# Nanobody substitutions against an archaeal archease domain-containing protein

The starting design was a nanobody (VHH) modelled against an archease domain-containing protein from Archaea, with all three CDRs touching the target. Every structure and outcome here reflects a computational prediction of the interface, and none was measured in a lab.

Target sequence: MTYRHLEHMTDAFIEVTGQTLEEAFETAGTAVVDTIFDIKSVEKKTVKKIEIKTRDLNNLLYSWLEEIIILTITDGFVGASFEVSIDKSQEYVLHATIHGEEIDFQKHHFKLEIKAPTFHLMEIKQEKPIVMRFLLDL

Starting nanobody: EVQLVESGGGVVQPGGSLRLSCAASGFTLSSHWMYWYRQAAGIERELIATIMIGGRKWYVDSVKGRFTISRDNSENTMYLQMNSLRAEDTGLYYCARPVSGGKGALYWGQGTLVTVSS

Here is the predicted structure of the unmutated complex.
């Protein structure tokens, strides 16, 4: 699974691929953190667990991205790795375990701040491989 | 227009205290991570303190326990309380904030000079 930045003048436009929806969401989490900090510098000292329920997949991705951004920007927790499971019955239910640590702006090599995810240009193609594209408002 | 104006610098003896202010205009201070940097002669600017949107604070080790970052949202002003000052704290002190869409660029104030000397 991989991710890359697509060209955009003012915001971070990111494409991720995965063999499963869960892998794509895990990669999206990595991409968000790596946009803000050098994710390779983040140690796995503590754990955060997250549950998200939404009616549709776009809202699930938005809420996932938002939760990671809030953990980082508001709570001062930066993730190193992401373990995601997604169940779909009447609604999507995402459970995640995020391994990471408290932000250290020097250790983690701060790059830039993300304000929020957006629905603009958001795209989820559930093909082989799964491809997701999303825009982060900088 | 985003503007940041530092004040409160001056000459102080070792062990003394100063309180720096950063008056912000053109944006809501509490909606951004805000930074204090300092620059000693011949050295690149050093990030020394951060206050995050949620109010969590971070300090570089050399100032931890001596400096306190804070903000007053009603006055749209950030502060740096500097206690137990040392000669190595001498330098220009800047407040800063990220440029929206700037991909890591920062808005800077003009700086306020702190001199710690006997």
């Amino acid at each position: 699974m991989t991710y890359r930045h697509l060209e955009h003048m003012t915001d971070a436009f990111i494409e991720v691929t995965g063999q499963t929806l869960e892998e794509a969401f895990e990669t999206a989490g990595t991409a968000v953190v790596d946009t803000i900090f050098d994710i390779k510098s983040v140690e796995k000292k503590t754990v955060k667990k997250i549950e998200i329920k939404t009616r549709d997949l776009n809202n699930l991705l938005y809420s996932w991205l938002e939760e990671i951004i809030i953990l980082t920007i508001t709570d001062g927790f930066v993730g190193a790795s992401f373990e995601v499971s997604i169940d779909k019955s009447q609604e999507y239910v995402l459970h995640a375990t995020i391994h990471g640590e408290e932000i250290d702006f020097q250790k983690h090599h701060f790059k830039l701040e993300i304000k929020a995810p957006t629905f603009h240009l958001m795209e989820i193609k559930q093909e082989k491989p799964i491809v997701m594209r999303f825009l982060l408002d900088l | 227009e985003v503007q940041l104006v530092e004040s409160g610098g001056g000459v102080v003896q070792p062990g003394g205290s100063l309180r720096l202010s950063c008056a912000a205009s053109g944006f809501t201070l509490s909606s951004h991570w805000m930074y204090w940097y300092r620059q000693a002669a011949g050295i690149e600017r050093e990030l020394i303190a951060t206050i995050m949107i949620g109010g969590r604070k971070w300090y570089v080790d050399s100032v931890k326990g001596r400096f306190t970052i804070s903000r007053d949202n009603s006055e749209n002003t950030m502060y740096l309380q500097m206690n137990s000052l040392r000669a190595e704290d001498t330098g220009l002190y800047y407040c800063a904030r990220p440029v929206s869409g700037g991909k890591g660029a920062l808005y800077w104030g003009q700086g306020t000079l702190v001199t710690v000397s006997s």

Residues are numbered sequentially along each chain, without an antibody scheme, and belong to the nanobody unless marked as the target's.

W33 of CDR1 sat among target I36, F37, T72, I73, F105, F110 and E113, and hydrogen-bonded to the backbone of target I73. L47, T50, M52 and W58 gathered around target F105, while R56 formed a salt bridge with target E102. CDR3 reached target H8, E113, K115 and L138. Each mutant was built on, and compared with, the best design so far, called the working design.

## M52->L/G102->L/K103->E

M52->L/G102->L/K103->E was predicted to improve binding and became the working design. In CDR2, L52 kept methionine's contact with target F105 but left target I103. In CDR3, L102 grazed target L112, and position 103 exchanged a hydrogen bond to the target H8 backbone for contact with target K111 and L112.

H32 and the W33 backbone gained hydrogen bonds to target E113, and V60 met target Q106, while G101 lost its backbone bond to target L138 and Y35 eased off target F110. Glutamate may suit the positive charge of target K111, but no substitution can be credited alone.

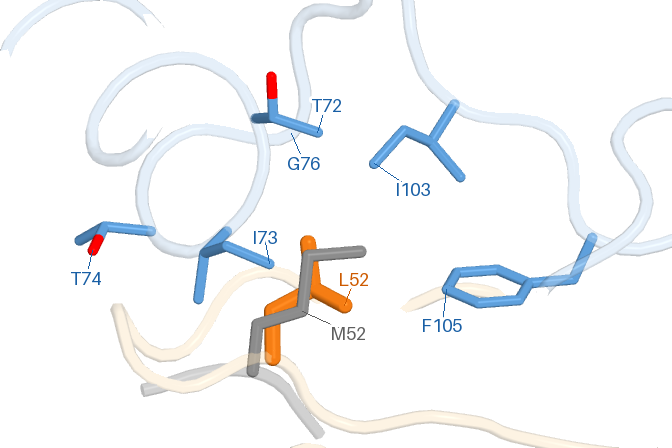
M52->L beside target I73, I103 and F105, with the old side chain in gray, the new in orange and target residues in blue. Dashes in these pictures mark polar contacts in a single prediction; the discussion ignores those that don't recur across predictions.

## G54->A/S100->T/G104->P

G54->A/S100->T/G104->P was predicted to bind far worse, and the mutant could not be placed reliably on the target. G54 and S100 had made only glancing contacts, whereas G104 had shared a backbone hydrogen bond with target K111. Proline restricts the backbone and lacks an amide hydrogen, making it a plausible but unproven cause.

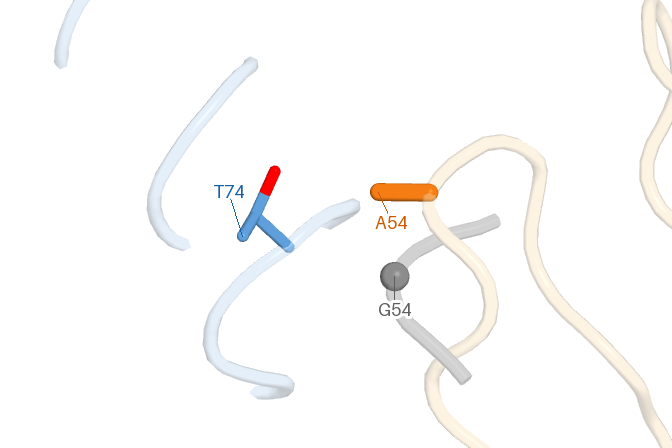
G54->A next to target T74.

## G104->D

G104->D was expected to leave affinity about unchanged and was not kept. The backbone bond to target K111 survived and the aspartate added a hydrogen bond to target H109, but E103 lost contact with target L112. Glycine therefore seemed dispensable at this CDR3 position.

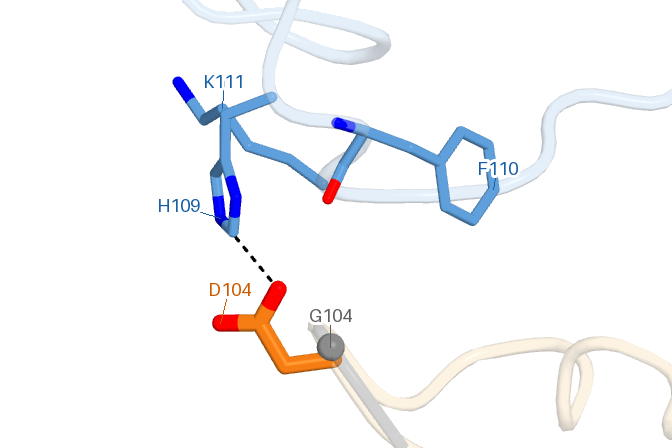
G104->D with target H109, F110 and K111.

## Y35->E

Y35->E was predicted to impair binding severely, leaving no dependable model of the complex. The CDR1 tyrosine had only brushed target F105 and F110, so the cost may have come from putting a charge beside those rings, where it would be poorly hydrated.

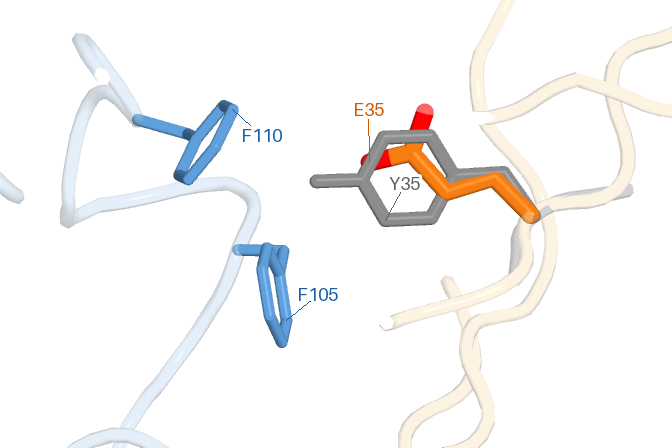
Y35->E near target F105 and F110.

## W58->Y

The W58->Y mutant was predicted to bind worse. The CDR2 tryptophan had covered target D104, F105 and Q106 and hydrogen-bonded to that aspartate. Tyrosine retained only target F105, which also lost its contact with framework L47. The smaller ring apparently could not span this target loop.

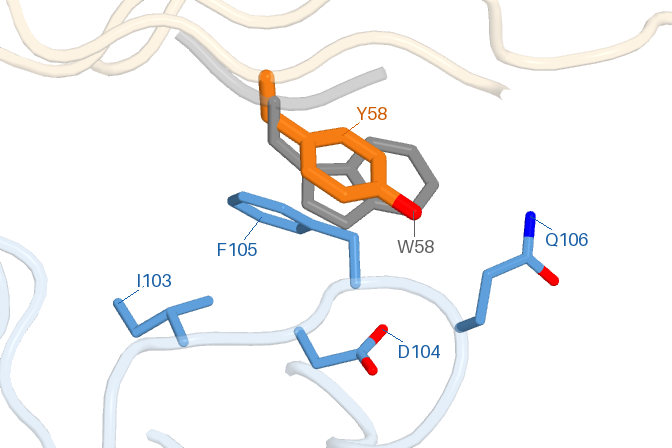
W58->Y along target I103, D104, F105 and Q106.

## P98->L

P98->L was expected to reduce affinity. In CDR3, leucine kept proline's contacts with target F110 and E113 and added target L112. Nearby, W33 gained target E113 and Y35 gained target F110. However, W33 left target I103, E103 left target K111, and W58 lost its hydrogen bond to target D104, suggesting that the extra bulk shifted the wider interface.

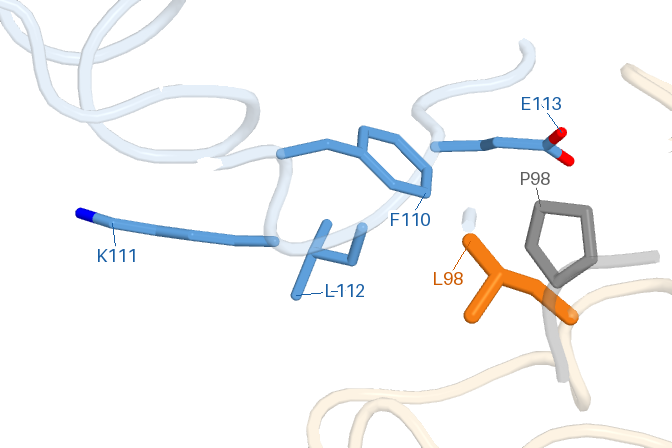
P98->L facing target F110, K111, L112 and E113.

## G54->N

Binding was predicted to be worse with G54->N. Where the CDR2 glycine had skimmed target T74, asparagine rested against it and hydrogen-bonded to its backbone. Meanwhile P98 lost target E113 and E103 lost target L112, so the local gain may have come at CDR3's expense.

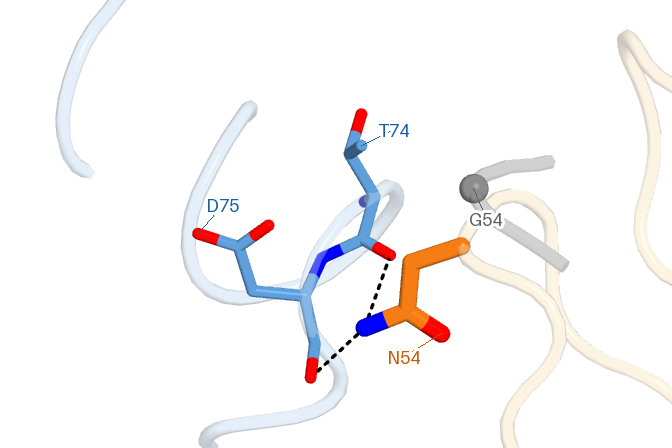
G54->N beside target T74 and D75.

## T50->I/S100->Y/E103->T

T50->I/S100->Y/E103->T was expected to reduce affinity sharply, and no trustworthy binding arrangement emerged. T50 had lain against target F105, S100 near target K115 and L138, and E103 against target K111 and L112. Crowding by the larger side chains and loss of the glutamate were both possible causes, and could not be separated.

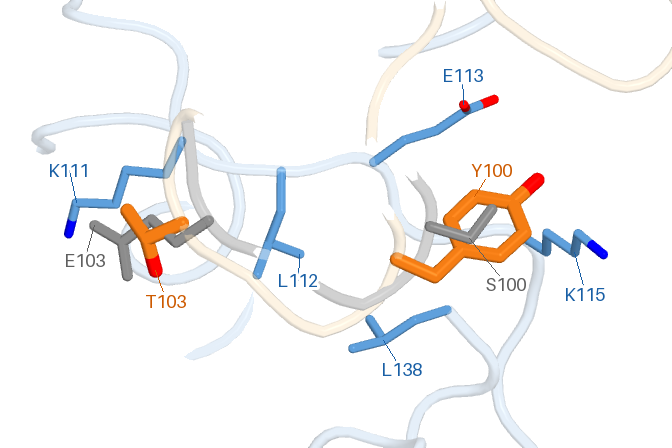
S100->Y/E103->T with target K111, L112, K115 and L138.

## G101->A

G101->A was predicted to impair binding. Alanine kept glycine's faint contacts with target L112 and L138 and also grazed target T10, while W58 lost its hydrogen bond to target D104. The local CDR3 contacts did not explain the result.

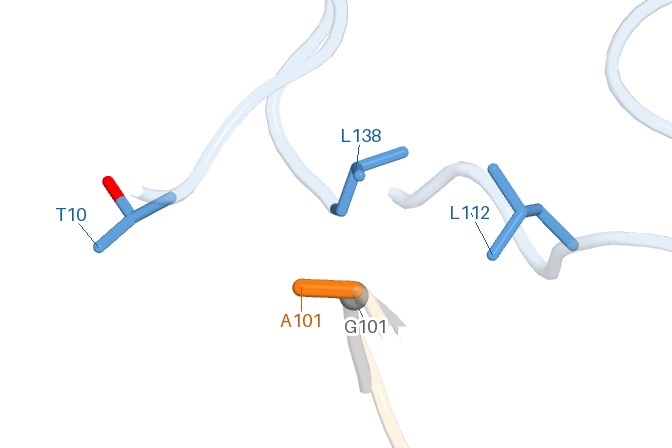
G101->A near target T10, L112 and L138.

## W33->F/P98->R/E103->K

The W33->F/P98->R/E103->K mutant was predicted to bind worse. F33 still met target I73, F105 and F110, but missed target F37 and I103 and had no indole NH to donate to the target I73 backbone. R98 traded target E113 for target L112 and a hydrogen bond to the target K111 backbone. K103 found no lasting partner.

The hydrogen bonds from H32 to target E113 and from G104 to target K111 also disappeared. Any of the substitutions could have contributed.

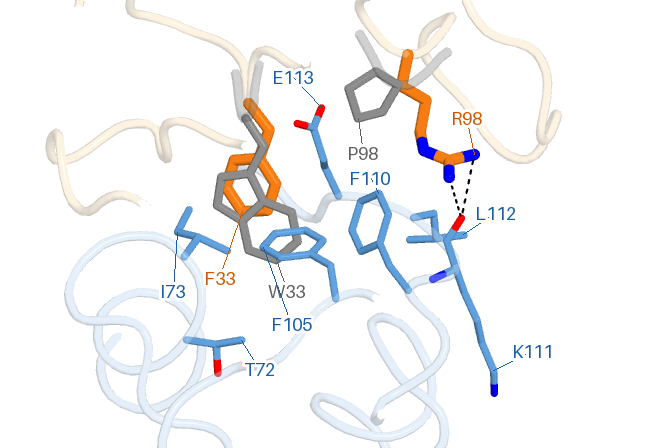
W33->F/P98->R among target I73, F105, F110, K111, L112 and E113.

## R56->K

R56->K was expected to enhance affinity and was carried into the working design. The CDR2 lysine preserved the salt bridge with target E102 but, in this model, lacked arginine's hydrogen bond to the target D75 backbone. No new contact accounted for the gain.

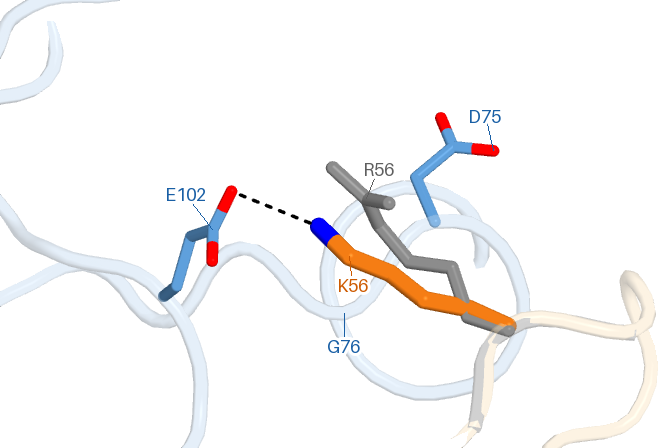
R56->K with target D75, G76 and E102.

## W33->K/S100->Y/L102->V

W33->K/S100->Y/L102->V was predicted to impair binding greatly, leaving the nanobody's placement uncertain. S100 and L102 had been marginal contacts, but W33 had filled the hydrophobic patch around target F37, I73, F105 and F110. A charged, flexible lysine probably suited that patch poorly, although S100->Y had also appeared in an earlier large loss and may have shared the blame.

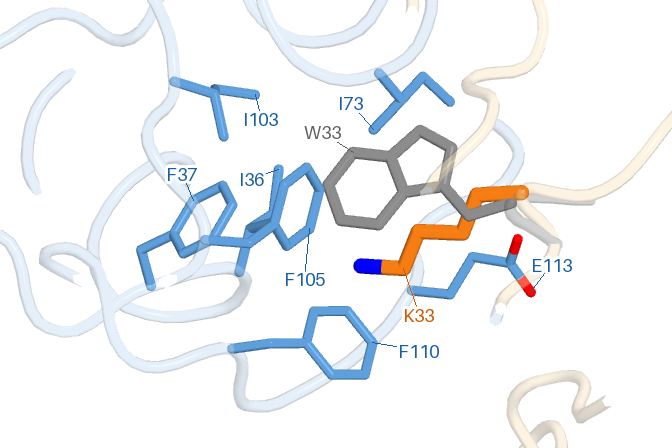
W33->K laid onto the working design's pose, among target F37, I73, I103, F105 and F110.

## L52->F/G101->N/L102->I

L52->F/G101->N/L102->I was expected to reduce affinity. F52 reached beyond target F105 to target G76 and I103, N101 settled against target L138, and I102 stayed as peripheral as leucine had been. Y35 gained target F105, while W33 lost target I36. The contacts offered no clear cause, though together with G101->A the result hinted that CDR3 benefits from glycine's flexibility at 101.

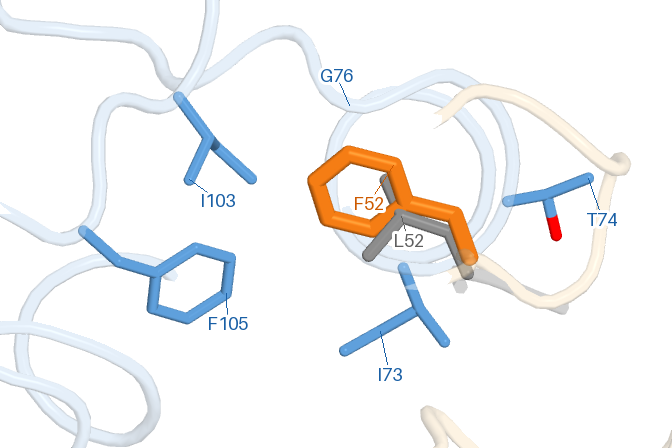
L52->F beside target G76, I103 and F105.

## K57->T

K57->T was predicted to bind about as well as the working design and was not adopted. Neither side chain at this CDR2 position made a persistent contact with the target.

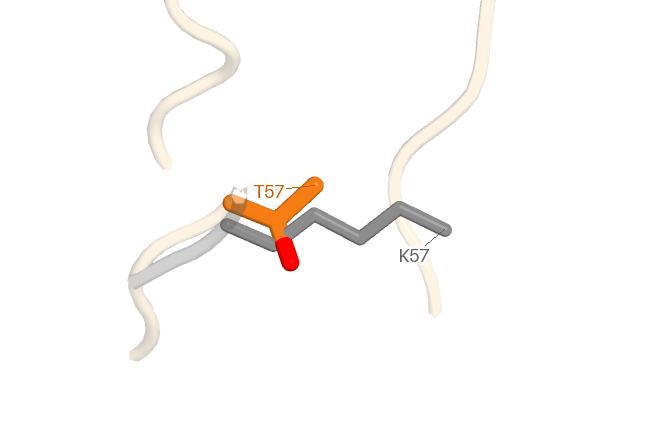
K57->T, with no target residue close enough to draw.

## P98->N

P98->N was predicted to improve binding and joined the working design. Asparagine stayed against target F110 and turned proline's simple contact with target E113 into a hydrogen bond. H32 let go of that glutamate, W33 lost target I36, and I53 gained target T74. A compact polar side chain may fit here better than the bulkier leucine or arginine, though arginine was tried only in combination.

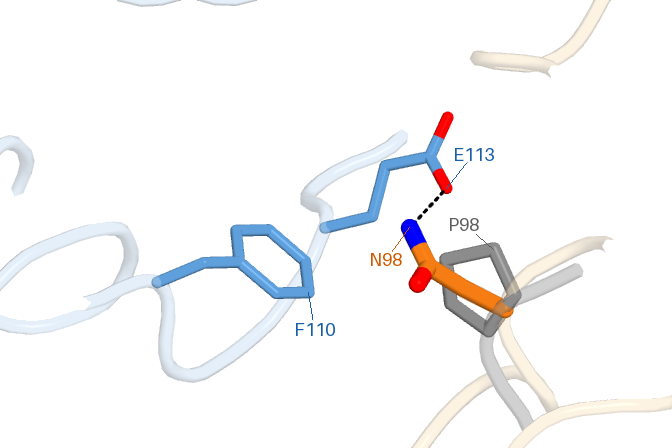
P98->N facing target F110 and E113.

## M52->L/R56->K/P98->N/G102->L/K103->E together

The overall best design carried M52->L/R56->K/P98->N/G102->L/K103->E. It was predicted to bind far better than the starting design, with moderate confidence in the modelled interface. In this model K56 also made the hydrogen bond to the target D75 backbone.

Final nanobody: EVQLVESGGGVVQPGGSLRLSCAASGFTLSSHWMYWYRQAAGIERELIATILIGGKKWYVDSVKGRFTISRDNSENTMYLQMNSLRAEDTGLYYCARNVSGLEGALYWGQGTLVTVSS

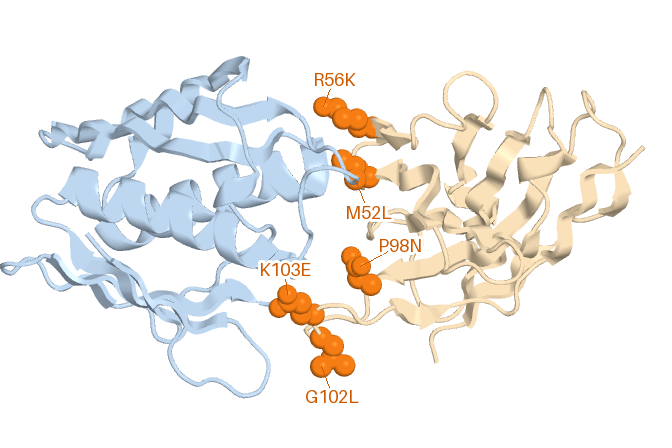
The final complex, with the target in pale blue, the nanobody in pale orange and side chains that differ from the start as orange spheres.

## What this target wants from a binder

The predictions favored a hydrophobic core around target F105 and F110. Tryptophans at 33 and 58 supplied both broad contact and hydrogen bonds, supported by L47, T50 and L52. Around that core they favored polar partners: lysine at 56 for target E102, asparagine at 98 for target E113 and, less certainly, glutamate at 103 beside target K111. L52, L102 and E103 were adopted only as a group.

The predictions argued against a negative charge at 35, a smaller ring at 58, leucine at 98, and replacing the glycines at 54 and 101. Replacing W33, or introducing tyrosine at 100 or proline at 104, also looked risky, though each was seen only alongside other substitutions. Extra local contacts often came with worse predicted binding when established contacts elsewhere gave way.